A surface that sets exposed nonpolar groups beside charged ones poses a double problem, because a binder must cover the former without stranding the latter away from water or an opposite charge. The target here, a bacterial putative enzyme related to lactoylglutathione lyase, presented such a surface: a largely nonpolar helix face, a proline-containing loop and a nearby group of acidic side chains.

Target sequence: MILAHRHVLAVPDLARSCAFYQQALGFAVHEMGDPGWRWLERDGCVLMLGECPEALPAQELGDHGYFAYWEVDDVQLAYERALAAGAEILKPPTTEAWGMKEMALRTVDGHRLVLGQDLQPRVELAVRMRAAFTRAAQQQA

The starting design was a 69-residue minibinder that met the target with its second and third helices.

Starting sequence: SLSPSEQFEPLADRLEAAVDAGDAVAINAILRQMDLHITRHGLYAEFAPRMTRLLDQAEPILREAERRQ

The predicted pose of the binder on its target:
């Protein structure tokens, strides 16, 4: 059983990377007790950034390396925030044939990231949630 | 520092507005946020009356939108 997951990224300038994720992507930044590391968190999404001054920019290691796909509630809003903070936009919000509205960006460190919003209305979630609330009400009676 | 219940109330208000607007995409997005929150904090009994009503209203909107895809 895998009990947890986190993104782990090597970055050449920790302060610069933290500022980018804060401003462009809305992360809170926490210290970890080791000055060469930071813990970034938003909505349960975690990045561990490690400072490595000798790290090559990520785009020099191959231009197909996305480190993550993040599903978001409003990709247009995420796009506007990232653009205003100076993020390099690789793909603007685009509705795809598989029912997602997706954008892609490159971070200040050269890492590539996809943000996607599910546009497909799905009754299954509502039905499952409805059953859970009904069950809870019956147990309270 | 809002309690889990106080954090859930704005989501329920947004869901009600989305249901009133017939906005199936918004309903789905809000329900996904609510599902994560309520599962984490176990608020089912507290919100059962309101959520049962809103989900009963949302279901036909979502079924129609899903059928049209």
């Amino acid at each position: 059983m895998i009990l947890a997951h986190r993104h782990v990224l090597a970055v050449p300038d920790l302060a610069r990377s933290c500022a980018f994720y804060q401003q462009a992507l809305g992360f809170a930044v926490h210290e970890m007790g080791d000055p060469g590391w930071r813990w970034l968190e938003r909505d349960g999404c975690v990045l561990m950034l490690g400072e490595c001054p000798e790290a090559l920019p990520a785009q020099e290691l191959g231009d197909h390396g996305y480190f993550a796909y993040w599903e978001v509630d409003d990709v247009q809003l995420a796009y506007e925030r990232a653009l205003a903070a100076g993020a390099e936009i690789l793909k603007p919000p685009t509705t795809e044939a598989w029912g997602m509205k997706e954008m892609a960006l490159r971070t200040v460190d050269g890492h590539r990231l996809v943000l996607g919003q599910d546009l497909q209305p799905r009754v299954e979630l509502a039905v499952r949630m409805r059953a859970a609330f009904t069950r809870a009400a019956q147990q309270q009676a | 520092s809002l309690s889990p219940s106080e954090q859930f109330e704005p989501l329920a208000d947004r869901l009600e507005a989305a249901v009133d607007a017939g906005d199936a995409v918004a309903i789905n997005a809000i329900l996904r946020q609510m599902d994560l929150h309520i599962t984490r904090h176990g608020l089912y009994a507290e919100f059962a009356p309101r959520m049962t009503r809103l989900l009963d209203q949302a279901e036909p909107i979502l079924r129609e939108a899903e059928r049209r895809q």

All structures were computed, and so was each verdict on whether binding rose, fell or held; nothing was measured. Each step applied edits to the baseline, the best binder found up to that point.

## Step 1: Positions 35 and 38

Changing D to L at position 35 and I to L at position 38 appeared to have no effect on predicted binding. On binder helix 2, D35 had formed a salt bridge with target R128 and rested against L125 and M129, which the leucine only grazed. Binder L38 still met target F133. The salt bridge seemed dispensable here, but the baseline was unchanged.

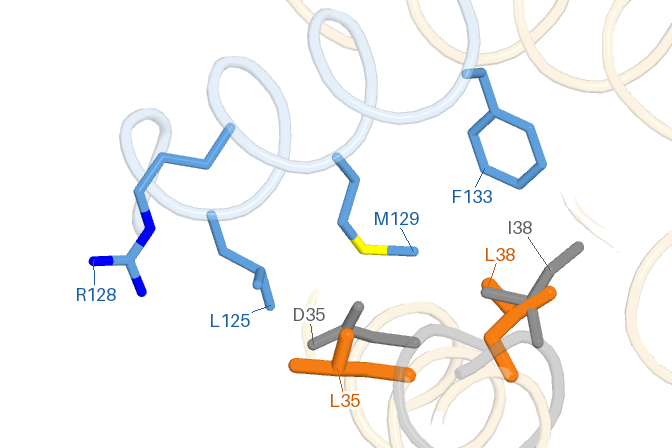
D to L at position 35 and I to L at position 38, with old side chains in gray, new ones in orange and target L125, R128, M129 and F133 in blue. In every panel, a dashed line is a polar contact in that particular model; the discussion ignores those that don't recur across predictions.

## Step 2: Positions 25 and 31

With V to M at position 25 and L to K at position 31, the modelled association seemed to deteriorate sharply, and no reliable complex emerged. Binder V25 had been peripheral, whereas L31 had nestled against target L125, A126 and M129. Placing a charge among these nonpolar groups was the likelier cause.

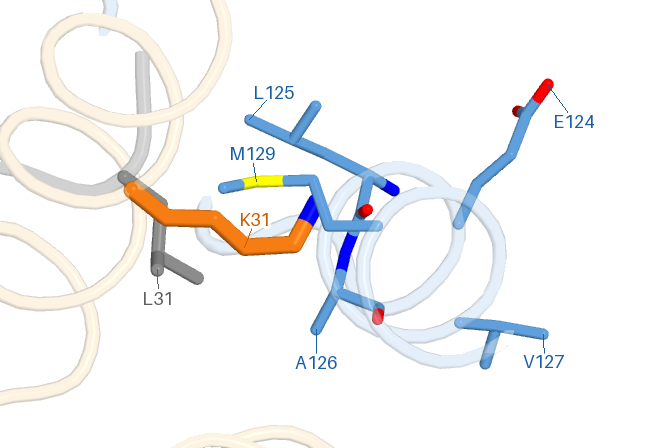
L to K at position 31, overlaid on the earlier design's pose, near target L125, A126 and M129.

## Step 3: Positions 24 and 32

After A to I at position 24 and R to Q at position 32, predicted binding stayed put, as did the baseline. Binder I24 touched target P121, as alanine had. Glutamine gave up the salt bridges to target E71 and D118 and lay against R122. A new hydrogen bond from binder N28 to the target R122 backbone may have compensated.

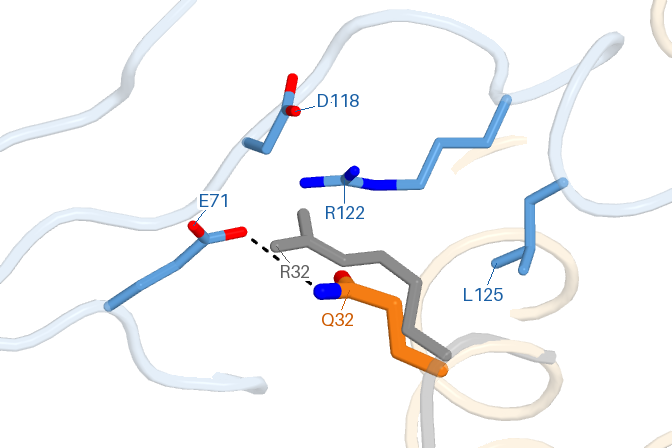
R to Q at position 32, with target E71, D118, R122 and L125.

## Step 4: Positions 24, 28 and 51

The edits A to P at position 24, N to S at position 28 and M to L at position 51 appeared to leave computed binding unaffected. Binder positions 24 and 28 lost contact with target P121, but S28 hydrogen-bonded to the target R122 backbone, and binder L51 preserved the contact with target F133. Gains and losses may have balanced, and the edits were not kept.

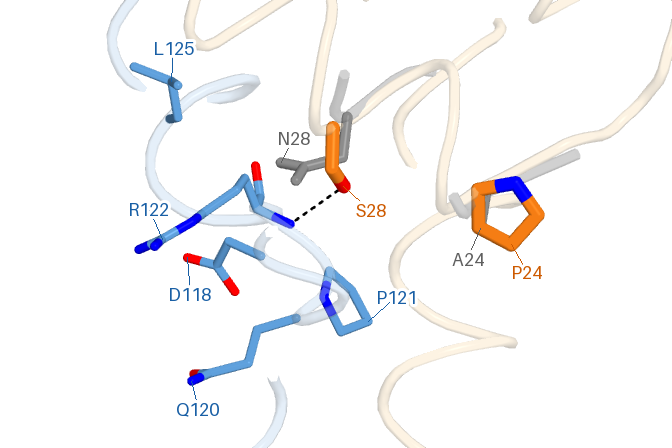
N to S at position 28 and A to P at position 24, near target Q120, P121 and R122.

## Step 5: Positions 44, 48 and 55

With Y to I at position 44, A to S at position 48 and L to R at position 55, the predicted association deteriorated greatly, leaving the binder without a credible placement. The original residues had all bordered target F133, and binder L55 had also covered target A126, M129 and R130. Arginine there would plausibly disrupt nonpolar packing and repel R130, though its effect was not isolated.

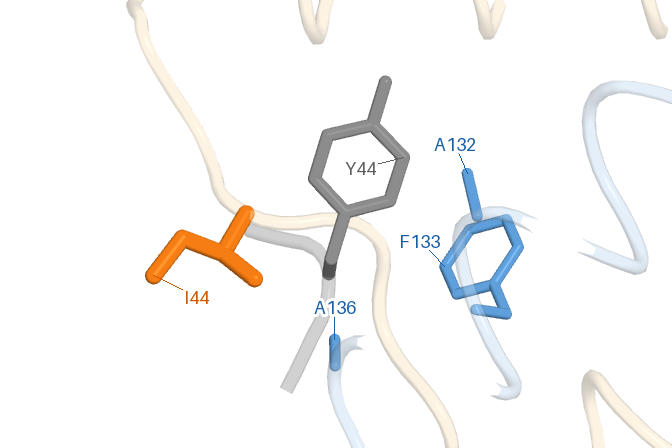
Y to I at position 44, overlaid on the earlier design's pose, with target A132, F133 and A136.

## Step 6: Positions 38 and 63

Following I to F at position 38 and R to L at position 63, computed binding went down. Binder F38 reached target M129 as well as F133, but binder Y44 lost its hold on target A132 and F133, perhaps displaced by the added bulk. Binder L63 only brushed target V123, against which arginine had packed.

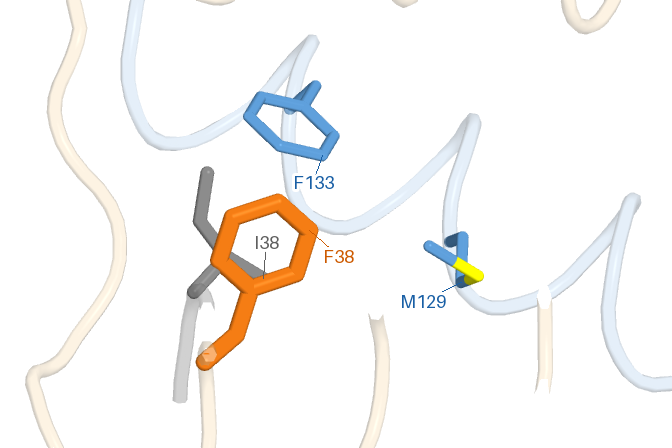
I to F at position 38, with target M129 and F133.

## Step 7: Positions 24, 47 and 62

Together, A to M at position 24, F to Y at position 47 and L to E at position 62 appeared to impair predicted binding severely. No dependable pose was found. Binder A24 had met target P121, and binder F47 had scarcely reached target F133. Binder L62 had lain against target V123, so a carboxylate poorly suited to that nonpolar neighbor was a reasonable suspect.

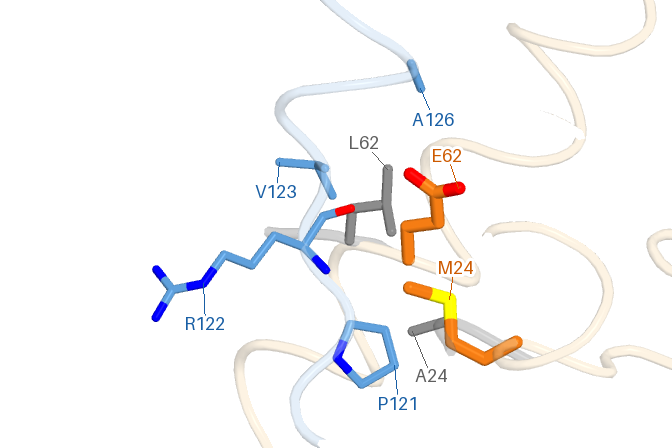
L to E at position 62 and A to M at position 24, near target P121, V123 and A126.

## Step 8: Positions 45 and 48

With A to I at position 45 and A to F at position 48, the modelled association seemed to hold. Early in binder helix 3, isoleucine settled against target A136 and Q140, and phenylalanine extended from target F133 to A137, while binder N28 left target P121. The extra nonpolar coverage brought no evident benefit, and the baseline stood.

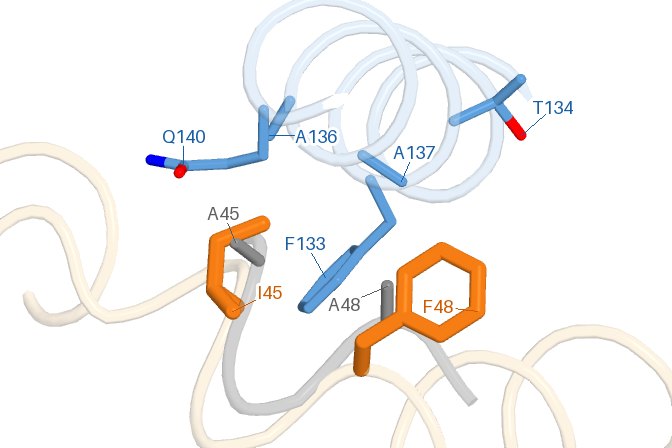
A to F at position 48 and A to I at position 45, with target F133, A136, A137 and Q140.

## Step 9: Positions 31 and 69

After L to W at position 31 and Q to M at position 69, predicted binding fell. Tryptophan met the same target residues as leucine, yet nearby binder A24, N28 and R32 lost packing contacts, suggesting crowding. At the binder's C terminus, M69 lay against target Q120 and P121 but lacked the former hydrogen bond to the P121 backbone.

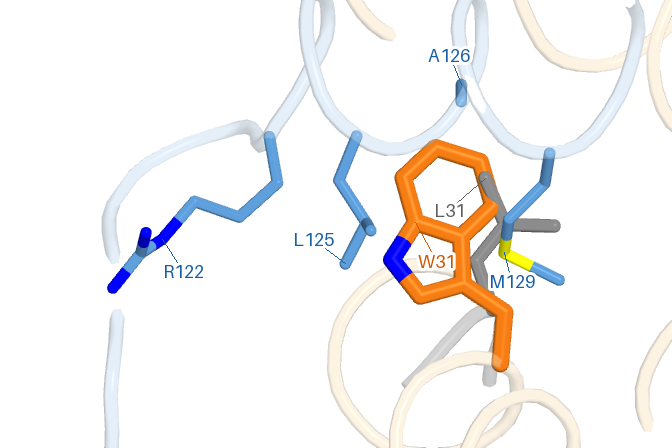
L to W at position 31, with target L125, A126 and M129.

## Step 10: Positions 38 and 66

Changing I to Q at position 38 and E to R at position 66 appeared to improve predicted binding, and this design became the baseline. Late in binder helix 3, E66 had hydrogen-bonded to the target V123 backbone. Arginine instead bonded to the target P121 backbone, lay along P121 and V123, and formed a salt bridge with E124. Its long stem and positive tip seemed well matched to a nonpolar patch beside an acid. Binder Q38 still met target F133 and may also have contributed, as may new hydrogen bonds from binder N28 to the target backbone.

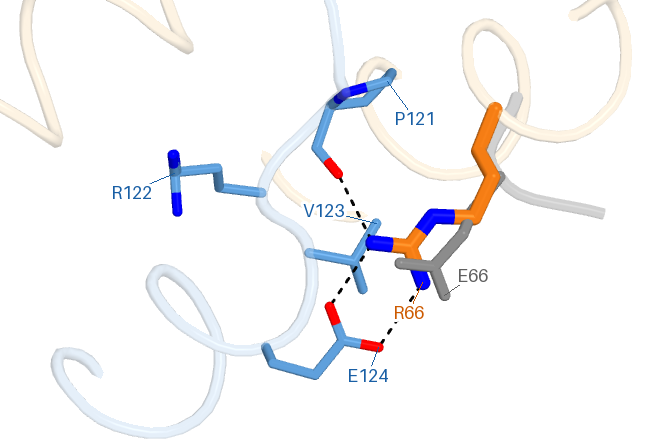
E to R at position 66, with target P121, V123 and E124.

## Step 11: Positions 32, 33 and 63

With R to K at position 32, Q to R at position 33 and R to E at position 63, the computed association seemed to improve. On binder helix 2, Q33 had only skimmed target D73 in the baseline, whereas arginine made a salt bridge with it. Lysine paired with target D118 as well as E71, and binder E63 maintained contact with target V123. Fuller pairing with the acidic patch probably helped, and all three edits were carried forward.

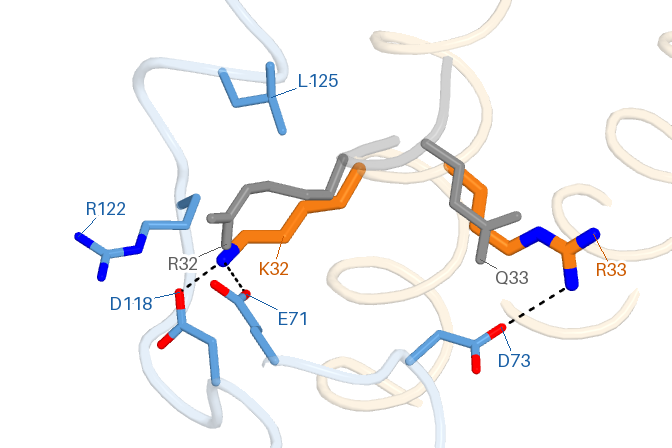
R to K at position 32 and Q to R at position 33, with target E71, D73 and D118.

## Step 12: Positions 14, 55 and 62

Following R to K at position 14, L to V at position 55 and L to Y at position 62, predicted binding dropped steeply. Binder position 14 lost a marginal contact with target D73, and the shorter V55 no longer reached target M129. Tyrosine added contacts with target R122 and A126, but binder E63 and A65 came away from the target. Both leucines had apparently fitted their spaces better.

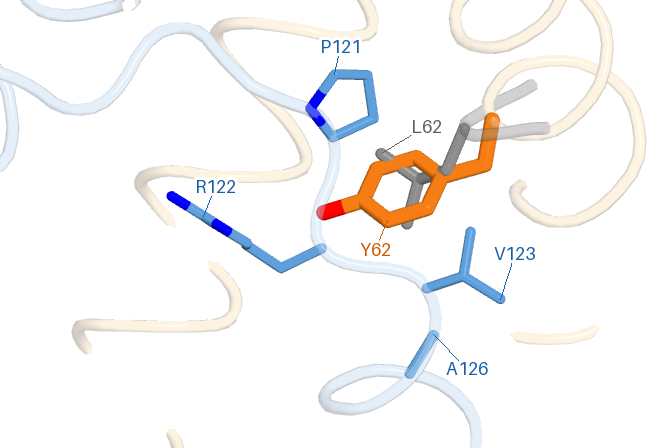
L to Y at position 62, with target P121, R122, V123 and A126.

## Step 13: Positions 47, 52 and 65

The edits F to R at position 47, T to F at position 52 and A to G at position 65 appeared to impair modelled binding greatly. Binder F52 gained packing against target R130, F133 and T134, but binder helix 2 lost contacts along that same target helix. Binder position 47 remained marginal, and glycine nearly let go of target P121. Glycine also tends to destabilize helices, a possible further cost.

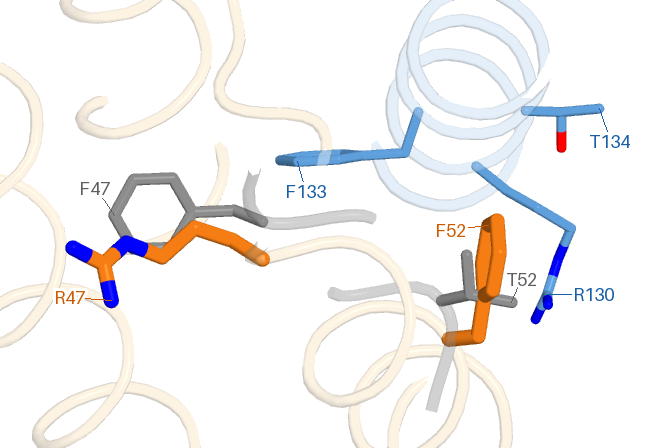
T to F at position 52 and F to R at position 47, with target R130, F133 and T134.

## Step 14: Positions 48 and 62

With A to I at position 48 and L to V at position 62, the predicted association seemed to weaken. Isoleucine added target A136 and Q140 to its neighbors, and valine added target R122, while binder A45 lost target Q140 and binder L55 lost target A126. These mixed changes did not clearly explain the decline.

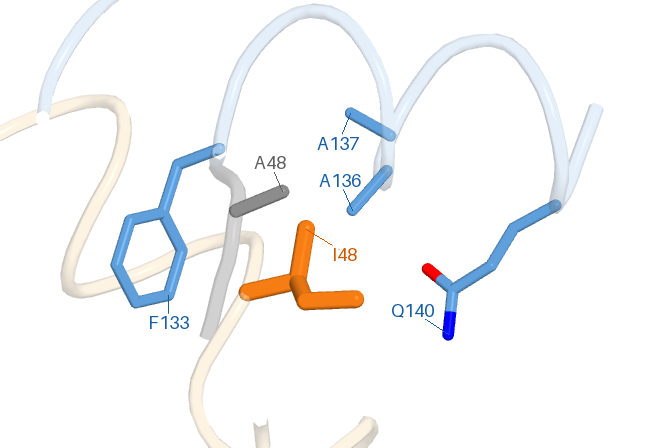
A to I at position 48, with target F133, A136, A137 and Q140.

## Step 15: Positions 32 and 33

After K to R at position 32 and R to Q at position 33, computed binding went down. Binder R32 retained salt bridges with target E71 and D118 but no longer packed against D118, and binder Q33 offered target D73 a hydrogen bond in place of an ion pair. Because binder E63 remained, this partial reversal of step 11 supported K32 and R33 as a pair, without separating them.

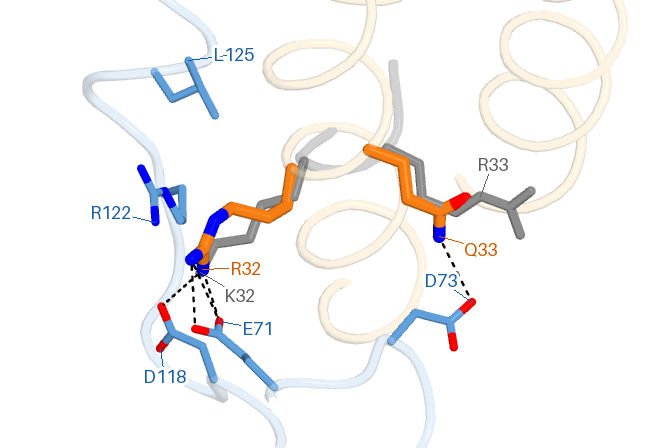
K to R at position 32 and R to Q at position 33, with target E71, D73 and D118.

## Step 16: Positions 27 and 44

Changing I to V at position 27 and Y to N at position 44 appeared to improve predicted binding, and both edits entered the baseline. Before and after, position 27 in binder helix 2 made no persistent target contact, and loop position 44 only grazed target F133. The contacts did not explain the gain, which may have arisen within the binder's own fold.

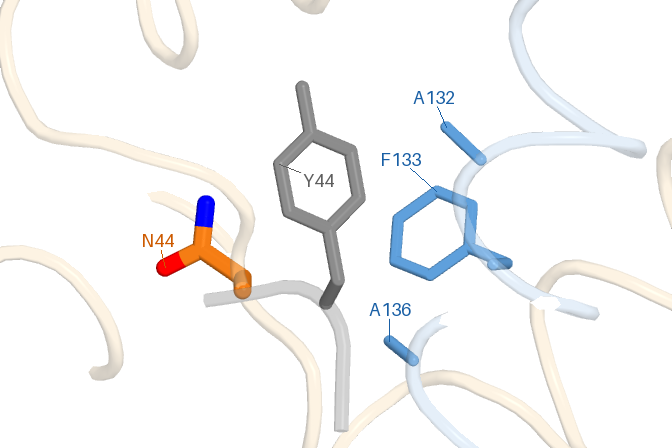
Y to N at position 44, with target A132, F133 and A136.

## Step 17: Positions 32 and 38

With K to R at position 32 and Q to I at position 38, the modelled association seemed to deteriorate. Arginine kept the salt bridges but shifted its packing from target D118 to L125, while isoleucine touched target M129 as well as F133. Added nonpolar contact was evidently not enough. The result echoed step 15, suggesting a preference for lysine at position 32, although that edit was never tested alone.

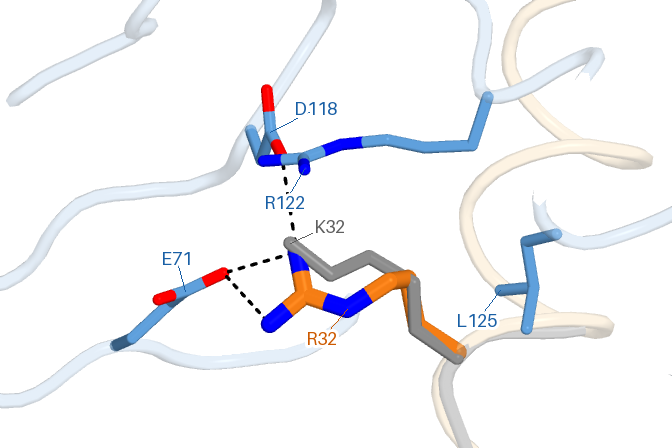
K to R at position 32, with target E71, D118, R122 and L125.

## Step 18: Positions 25, 32 and 45

Following V to W at position 25, K to Y at position 32 and A to L at position 45, predicted binding fell sharply, and the binder could not be placed reliably. Tyrosine could not reproduce lysine's salt bridges to target E71 and D118. Yet an uncharged glutamine had been tolerated in step 3, so added bulk, here or at the formerly peripheral binder positions 25 and 45, may also have mattered.

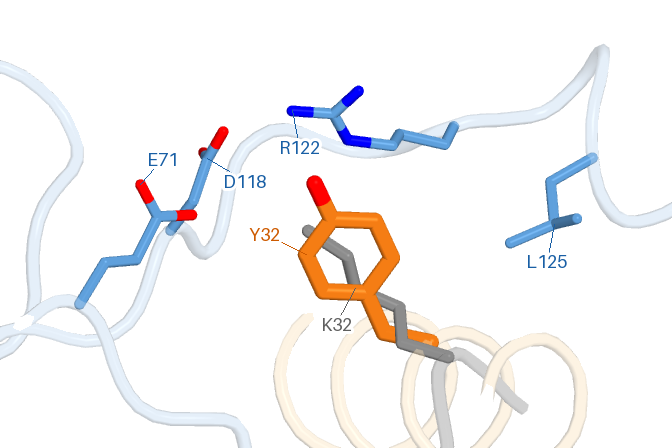
K to Y at position 32, with target E71, D118, R122 and L125.

## Step 19: Positions 31 and 65

Together, L to Y at position 31 and A to L at position 65 appeared to impair computed binding severely. The larger residues still met target A126 and P121, respectively. However, binder N28 lost its hydrogen bond to the target R122 backbone, and binder Q38 and A48 parted from target F133, as though the extra volume had unseated the binder.

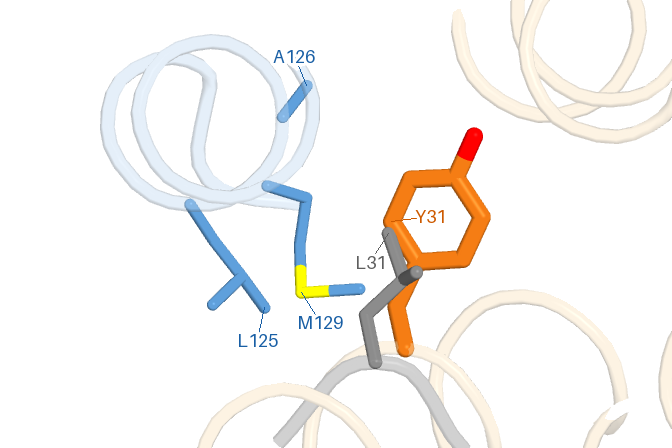
L to Y at position 31, with target L125, A126 and M129.

## The resulting design

The best design was the baseline from step 16, which was predicted to bind far better than the start. It carried I to V at position 27, R to K at position 32, Q to R at position 33, I to Q at position 38, Y to N at position 44, R to E at position 63 and E to R at position 66.

Final sequence: SLSPSEQFEPLADRLEAAVDAGDAVAVNAILKRMDLHQTRHGLNAEFAPRMTRLLDQAEPILEEARRRQ

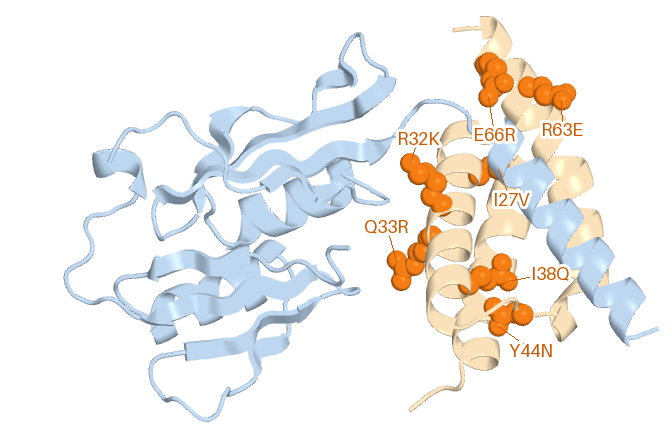
The whole final complex, with the target in pale blue, the binder in pale orange and side chains that differ from the start as orange spheres.

## What the predictions favored

Since edits always came in groups, preferences at single positions remained inferences. The predictions favored a nonpolar center of moderate size: leucines at binder positions 31, 55 and 62, facing the target from P121 to R130, and alanine at position 65 against target P121. Binder F8, Q38, L43, A48 and M51 surrounded target F133.

Around this center they favored complementary charge, with binder K32 facing target E71 and D118, binder R33 facing target D73, and binder R66 facing target E124. In the final model, binder R14 also paired with target D73, binder D56 and E59 paired with target R130, and binder N28 hydrogen-bonded to the target backbone at D118, Q120 and R122.

The predictions disfavored designs that put a charge at position 31, 55 or 62, an aromatic ring at 31 or 62, valine at 55 or 62, or glycine or leucine at 65. Larger nonpolar groups near target F133 brought no predicted gain. Overall, the favored binder kept its closely fitted aliphatic center and met the target's flanking acids with long, positively charged side chains.